A binder for the bacterial HK97 gp10 family phage protein has to cover a chemically mixed surface. An exposed strand edge offers backbone hydrogen bonds, while the helices around it present hydrophobic side chains interspersed with lysine and arginine. The problem is to bury the nonpolar surface without leaving the polar groups stranded. All structures and binding outcomes here are computational predictions, not measurements.

The target sequence is: MGTKVKVALYPNKIRKLQEIAQKAFELTVEAVLSDIRMSQTVPKNTGELERSGFVEIDVKKMVAKIIFDEPYARRLYWHPEYDFRQDKNQYAGGLWMQTYIDGEKRHFVKETYGKFLKQLGGGLVT

The starting minibinder, 86 residues long, is: ENAKEKWKKVVEYAKERKIYEYFVVEDDGRIVISIGAVDILEAIYENFDEENLKELAPYFLKILAKTVEDEEFKEFLKELLEELEE

A model of the two together, with the target as the first chain:
Amino acid sequence: MGTKVKVALYPNKIRKLQEIAQKAFELTVEAVLSDIRMSQTVPKNTGELERSGFVEIDVKKMVAKIIFDEPYARRLYWHPEYDFRQDKNQYAGGLWMQTYIDGEKRHFVKETYGKFLKQLGGGLVT
Amino acid sequence: ENAKEKWKKVVEYAKERKIYEYFVVEDDGRIVISIGAVDILEAIYENFDEENLKELAPYFLKILAKTVEDEEFKEFLKELLEELEE
């Protein structure tokens, strides 16, 4: 009885940890897109560019893409010197994702993933 | 020799080799950012204790070994995986 219970718990714990890691990754990627939209940094007139954002996630490879699918997205992203209206998104400008890579929010992904690991782990993490 | 020390080497190796793929720009007006390995590797190191990391590390090492294109890093990961498996 006791040995049987321990064996079942070990396989179940490993599978649970894997599921938590995968779910935390999905939540983290969605959190990045949400944070971009809430940061008021995306150029905004009618909102089409901001709404075009979506994620493509491959949890088996632990990679994801955050995509802004508008014909003019590339031009606006790489030209922060343009004069962007800021009455709708206060911080509208180019490079709205660059801050997560090498800017002020460069730790956002790491910290957010850790947070979701702890939330989903229920004591299994740390 | 513990799992946290081995995993720290994975993180340091990935940083040294610049194993991260953050940027893809599409020609048709799309703009794309890929979220890659390094931030996830660091988060795992920082948030799992030795017991949990020891159990989860083989899972991540297998993913990384299949996904990473840098052949030296791939071989490094395979060697660590062998050390962790019975």
């Amino acid at each position: 009885m006791g040995t049987k219970v321990k064996v079942a718990l070990y396989p179940n714990k490993i599978r649970k940890l894997q599921e938590i890691a995968q779910k935390a990754f999905e939540l983290t990627v969605e959190a990045v897109l949400s944070d971009i939209r809430m940061s008021q940094t995306v150029p905004k007139n009618t909102g089409e560019l901001e709404r075009s954002g979506f994620v493509e996630i491959d949890v088996k490879k632990m990679v994801a893409k955050i995509i802004f699918d508008e014909p003019y997205a590339r031009r606006l992203y790489w030209h922060p010197e343009y004069d962007f209206r800021q009455d709708k998104n206060q911080y509208a400008g180019g490079l709205w994702m660059q801050t997560y890579i090498d800017g002020e929010k460069r730790h956002f992904v790491k910290e957010t993933y850790g947070k979701f690991l702890k939330q989903l782990g229920g004591g299994l993490v740390t | 020799e513990n799992a946290k020390e081995k995993w720290k080497k994975v993180v340091e190796y990935a940083k040294e080799r610049k194993i991260y793929e953050y940027f893809v720009v599409e020609d048709d007006g799309r703009i794309v950012i890929s979220i890659g390995a390094v931030d996830i590797l660091e988060a795992i190191y920082e948030n799992f204790d030795e017991e949990n990391l020891k159990e989860l590390a083989p899972y991540f090492l297998k993913i990384l070994a299949k996904t990473v294109e840098d052949e030296e890093f791939k071989e490094f990961l395979k060697e660590l995986l062998e050390e962790l498996e019975e």

The binder's second strand pairs with the target's strand edge, and its second and third helices lie against the target's helices. Each round mutates the binder and compares the variant with the parent, the best design so far.

Round 1 combines E42R/N52L. In the second helix, E42 rests against target K110; in the third, N52 touches target L17 and hydrogen-bonds to K13 and the L124 backbone. The variant is predicted to bind far more weakly, and the model cannot place it reliably. Arginine may repel K110, and leucine cannot make asparagine's hydrogen bonds, but the two effects cannot be separated here.

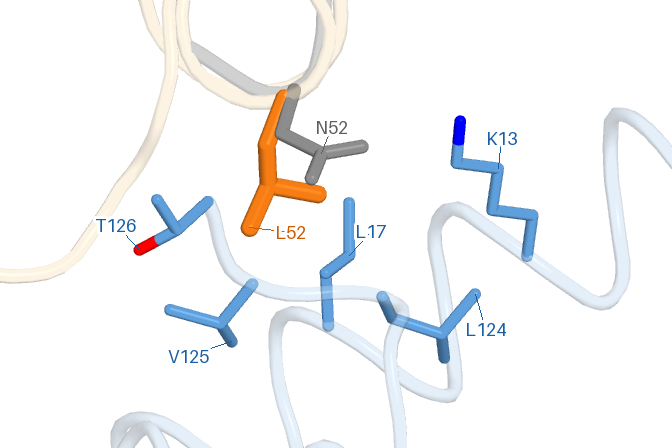
N52L near target K13, L17 and L124, with the variant overlaid on the parent's pose; old side chains are gray, new ones orange and target residues blue. Dashes in these pictures mark polar contacts in a single prediction; the discussion ignores those that don't recur across predictions.

Round 2 makes the single mutation E42Y, replacing the glutamate beside target K110 with an aromatic ring. Predicted affinity falls sharply, again without a dependable pose. Although E42 forms no modelled salt bridge, its negative charge may suit the neighboring lysine, and the ring may also be awkward to accommodate.

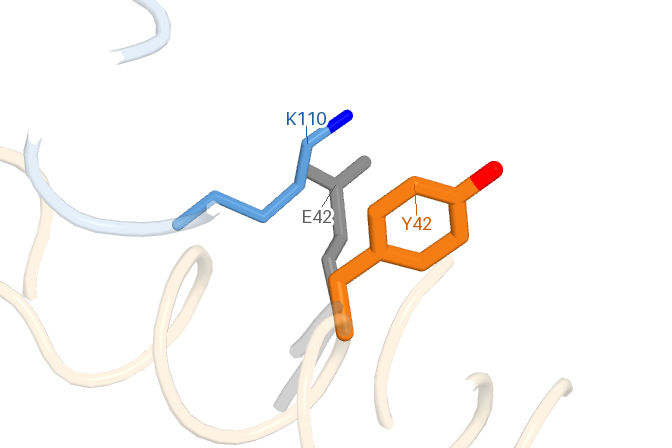
E42Y beside target K110.

Round 3 tries E42K, a flexible, positive side chain at the same contact with target K110. It comes out far behind in the prediction, and its placement is uncertain. Lysine, like arginine, puts like charges together, which strengthens the inference that this spot prefers an acid.

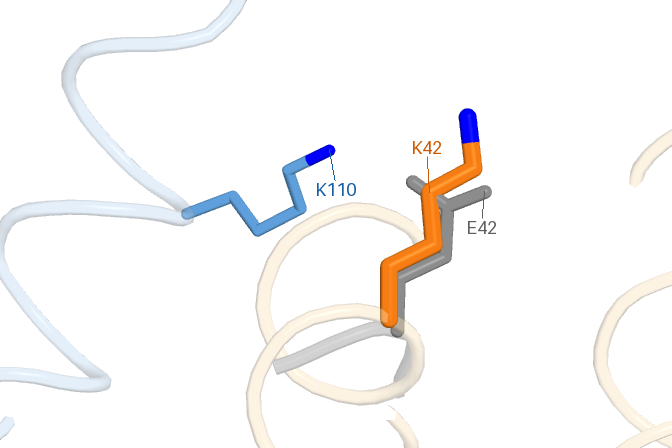
E42K with target K110.

One helical turn along, binder E46 packs against target K110 and forms a salt bridge with it. Round 4 introduces E46Q, which keeps the shape and removes the charge. The mutation is predicted to impair binding. Glutamine only grazes K110, and a separate salt bridge, from binder R30 to target D69, also disappears. Charge, more than shape, seems to hold this side chain against the lysine.

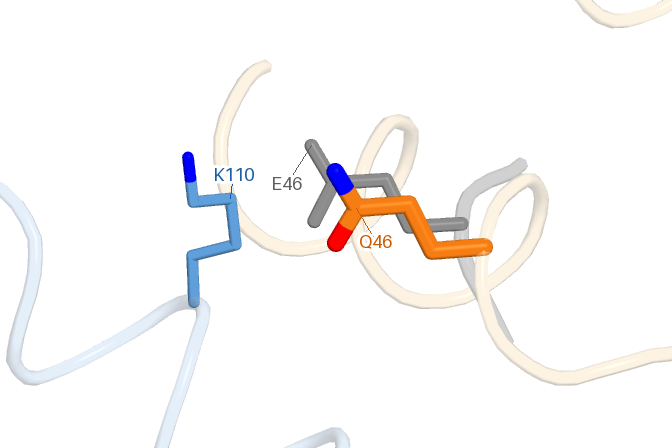
E46Q next to target K110.

Round 5 tests A43Y on the same helix, where the alanine methyl group lies against target K110 and Y113. The predicted loss of affinity is large, and no trustworthy complex emerges. The two helices probably approach too closely here to admit a ring.

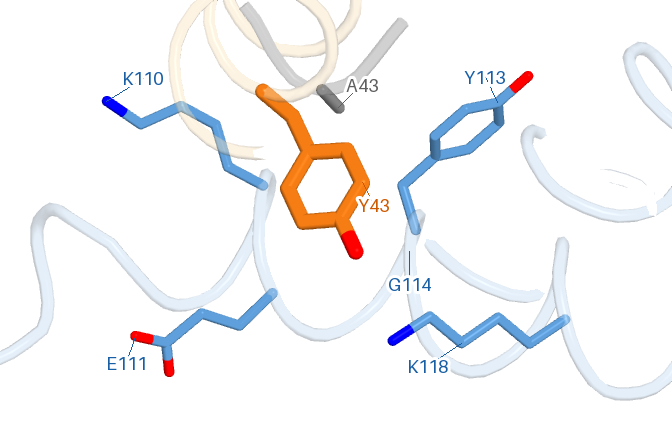
A43Y among target K110, Y113 and G114.

Round 6 joins I31L/E42M. On the pairing strand, I31 makes a backbone hydrogen bond with target F68 and packs against F68, A73, Y77, W78 and M97; E42 touches target K110. The pair comes out behind in the prediction. L31 keeps the hydrogen bond and reaches W96 but gives up packing with F68 and W78. M42 still touches K110, while the bridge from binder R30 to target D69 is lost. Either the altered branching or the missing charge could be responsible.

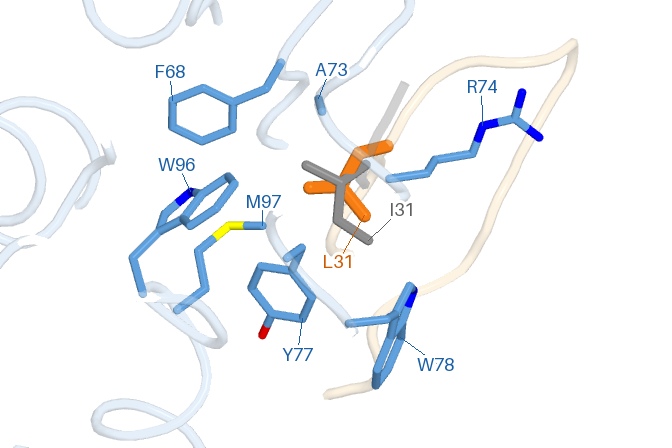
I31L with target F68, Y77, W78, W96 and M97.

Round 7 introduces I33Y/I63Y. Strand residue I33 hydrogen-bonds through its backbone to target I66 and touches M97 and I101, while I63, in the third helix, rests on target K61 and M62. This variant is predicted to bind more weakly. Y33 adds contacts with I66 and Y100, but Y63 leaves its old partners and merely brushes target Q22 and V59. Binder Y22 also loses target I101, and binder Y59 its hydrogen bond to target Q22. One or both rings may disturb more packing than they supply.

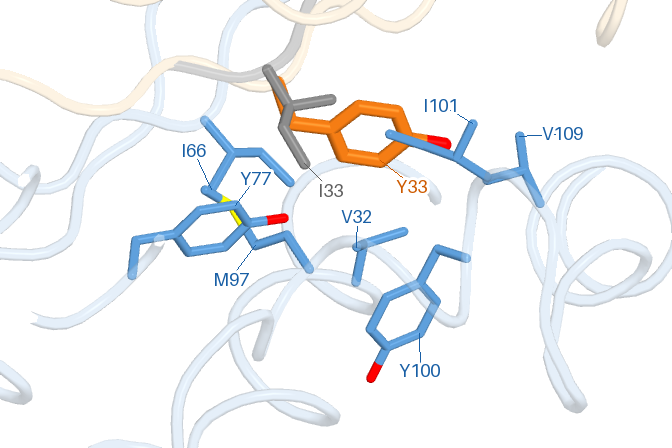
I33Y amid target I66, M97, Y100 and I101.

Round 8 pairs F23L/A43L. F23, in the first strand, has no lasting contact with the target, whereas A43 touches target K110 and Y113. Predicted affinity falls. L23 reaches target I101, but L43 keeps only Y113, and binder D39 and E42 part from target V109 and K110, respectively. The binder's R30 salt bridge breaks too. Crowding at position 43 would agree with the tyrosine result, although F23L may contribute.

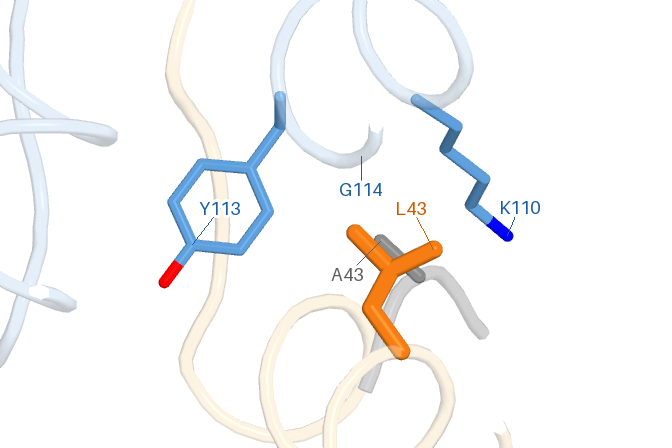
A43L against target K110, Y113 and G114.

Round 9 makes V25Y at another first-strand position with no persistent target contact. The mutation is predicted to improve binding, and the variant becomes the parent. The tyrosine itself only skims target K65. Elsewhere, binder A37 gains a backbone hydrogen bond to target M62, and binder I35 takes over from I40 against target F25. The benefit may be indirect, through a small shift in how the binder sits.

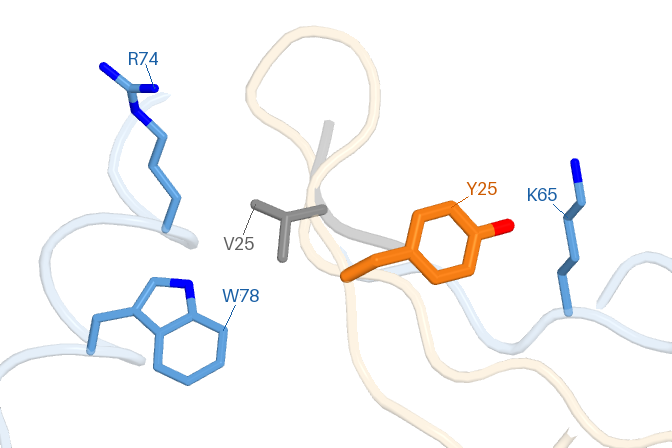
V25Y with target K65, R74 and W78.

Round 10 tests G29A in the loop before the pairing strand, where glycine now lightly touches target E70 and R74. Predicted affinity is essentially unchanged, so the parent stays. Alanine makes only a glancing contact with R74, suggesting that the methyl group is tolerated but buries little.

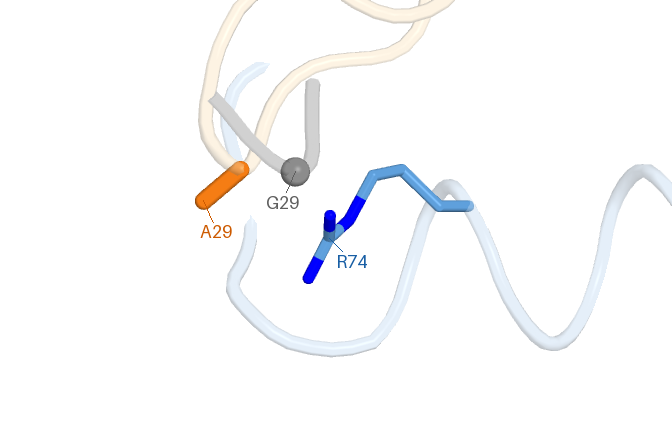
G29A near target R74.

Binder F48, in the loop between the second and third helices, packs against target L117. Round 11 enlarges it with F48W. The variant comes out behind in the prediction. Tryptophan reaches target V125 as well as L117, but the binder loses its A37 backbone bond, its N47 contact with L117 and the salt bridge from E51 to target K13. The larger ring may displace its neighbors.

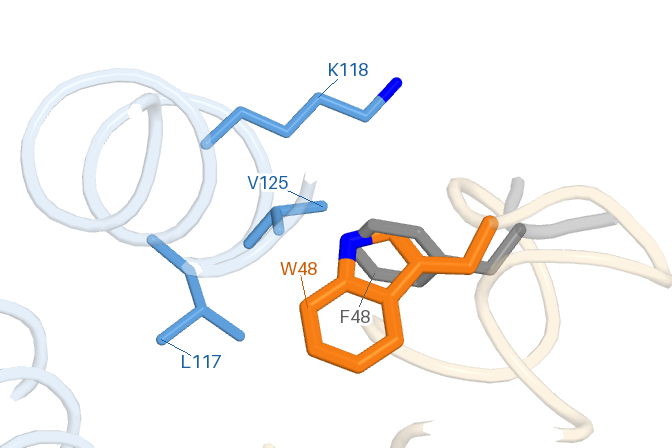
F48W with target L117, K118 and V125, the parent overlaid on the variant's pose.

Round 12 makes T67W in the third helix, where threonine just reaches target K61. The change is predicted to impair binding. Tryptophan packs more fully on K61, while binder A37 loses its backbone bond and binder I35 moves from target F25 toward A64 and I66. These contacts offer no clear explanation for the decline.

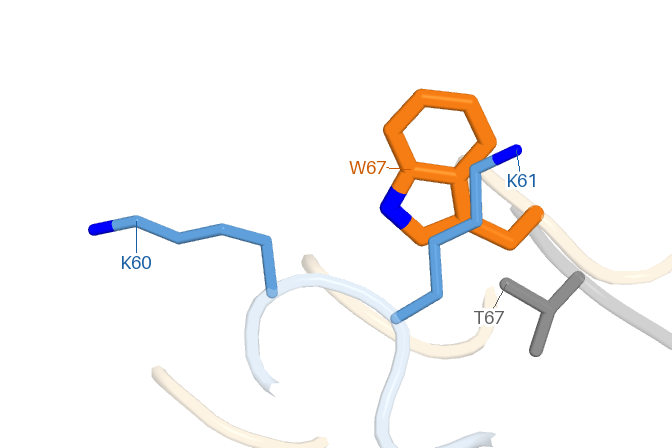
T67W beside target K60 and K61.

Round 13 returns to the pairing strand with I33V. In the current parent, I33 bonds to the backbone of target I66 and packs against I66, M97 and I101. The variant is predicted to bind more weakly. Valine keeps the backbone bond, but of the packing partners only M97 remains. One carbon shorter, it probably leaves this hydrophobic pocket underfilled.

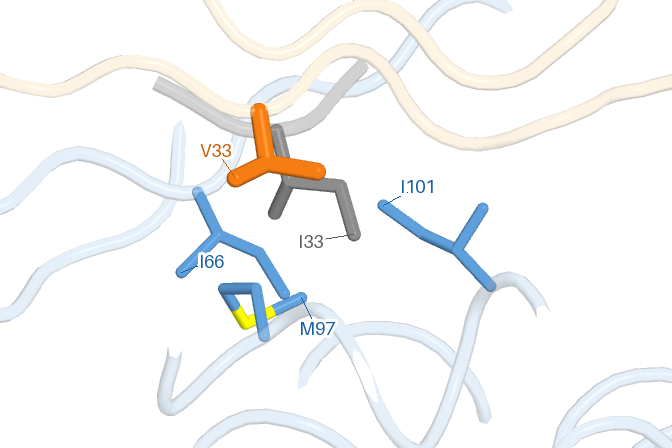
I33V facing target I66, M97 and I101.

Round 14 introduces E26V in the first strand, where glutamate forms a salt bridge with target R74 and a hydrogen bond with W78. Predicted affinity drops steeply. Valine still touches R74 but can make neither polar interaction. The likely cost is that two target groups lose a partner that nonpolar contact cannot replace.

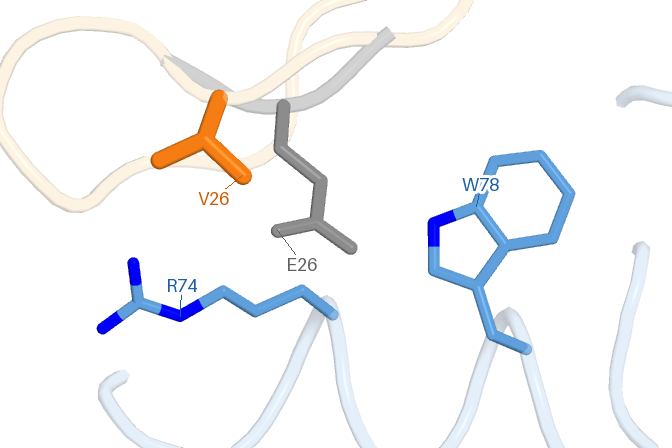
E26V with target R74 and W78.

Round 15 tries I33L, moving the branch point of the side chain that meets target I66, M97 and I101. This variant comes out ahead in the prediction and is carried forward, with Y25, as the parent. Leucine keeps all those partners and the backbone bond. The accompanying shifts, including a hydrogen bond from binder Y25 to target K65 and loss of the A37 bond, also occur with I33V, so they do not explain the gain. Leucine's shape may simply fit the pocket better.

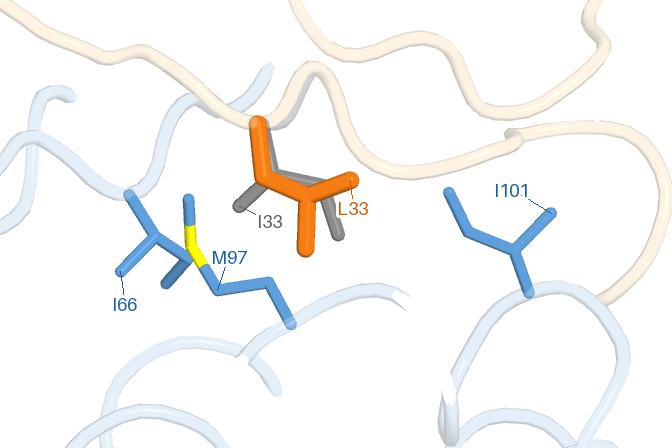
I33L alongside target I66, M97 and I101.

Round 16 combines I40L/Y59F. In the second helix, I40 packs against target F25, M62 and Y113; in the third, Y59 lies on target Q18 and Q22 and hydrogen-bonds to the latter. The pair is predicted to bind more tightly, and both mutations pass into the parent. L40 retains F25 and Y113, and F59 stays on both glutamines without the hydrogen bond. Farther away, binder Y22 gains packing and a hydrogen bond to the backbone of target Y100, and binder V24 replaces I31 against target M97. The interface may settle more favorably as a whole, but neither mutation can be credited alone.

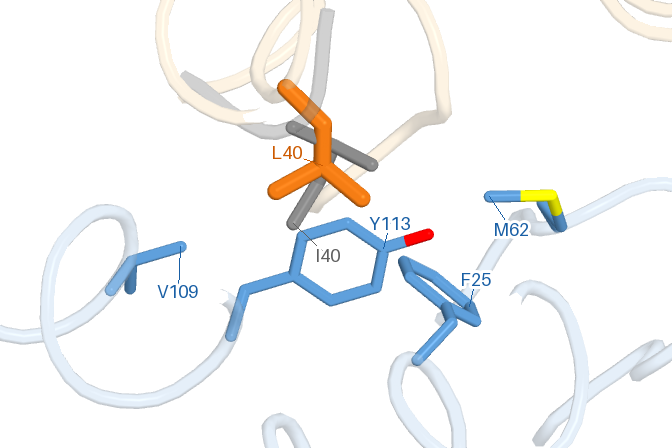
I40L among target F25, M62, V109 and Y113.

Round 17 makes F60I, replacing a third-helix ring that rests on target A21 and M62. The prediction puts it about level with the parent, which is retained. Isoleucine keeps M62, and binder L56 picks up A21, perhaps compensating for the smaller side chain.

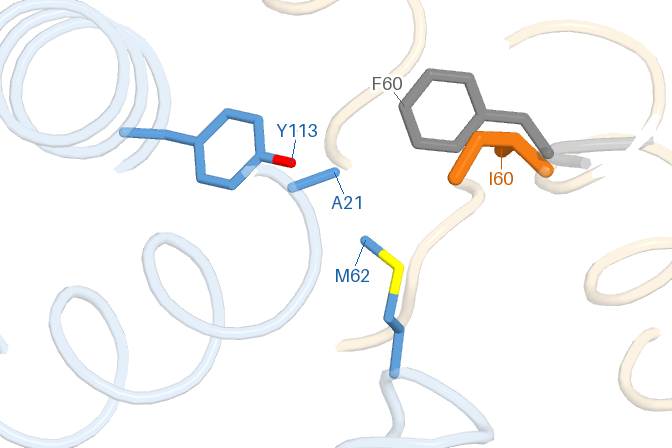
F60I near target A21, M62 and Y113.

The best design is therefore V25Y/I33L/I40L/Y59F. It has a confidently modelled interface and is predicted to bind far more tightly than the starting design.

Its sequence is: ENAKEKWKKVVEYAKERKIYEYFVYEDDGRIVLSIGAVDLLEAIYENFDEENLKELAPFFLKILAKTVEDEEFKEFLKELLEELEE

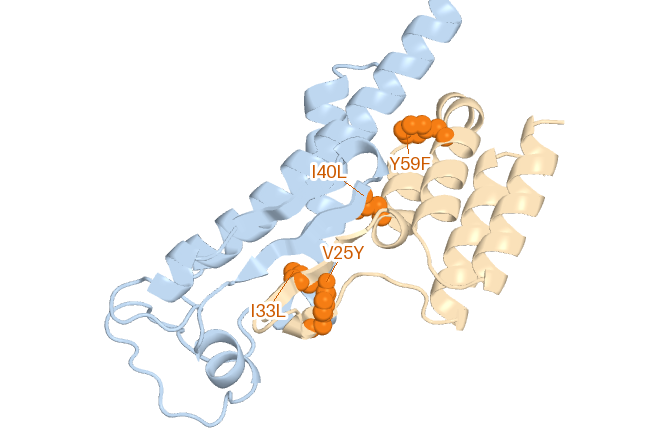
The final complex, with the target pale blue, the binder pale orange and side chains that differ from the start as orange spheres.

For this target, the predictions favor a binder strand whose backbone at positions 31, 33 and 35 pairs with target F68, I66 and A64, and whose aliphatic side chains cover the adjacent hydrophobic surface. Leucine is preferred at binder position 33, where valine appears too small. Tyrosine is favored at 25, and leucine at 40 together with phenylalanine at 59. Binder F48 covers target L117, and position 60 accepts either phenylalanine or isoleucine against target M62.

Around this core, the predictions favor acids facing the target's basic residues: binder E26 at target R74 and W78, and binder E42 and E46 at target K110. Binder E51 and N52 supply polar partners for target K13, although neither is tested alone. Position 43 is best kept small. The changes to avoid are neutralizing or reversing the charges at 26, 42 and 46, and adding bulk at 43, 48 or 67, since extra local contact does not by itself raise predicted affinity.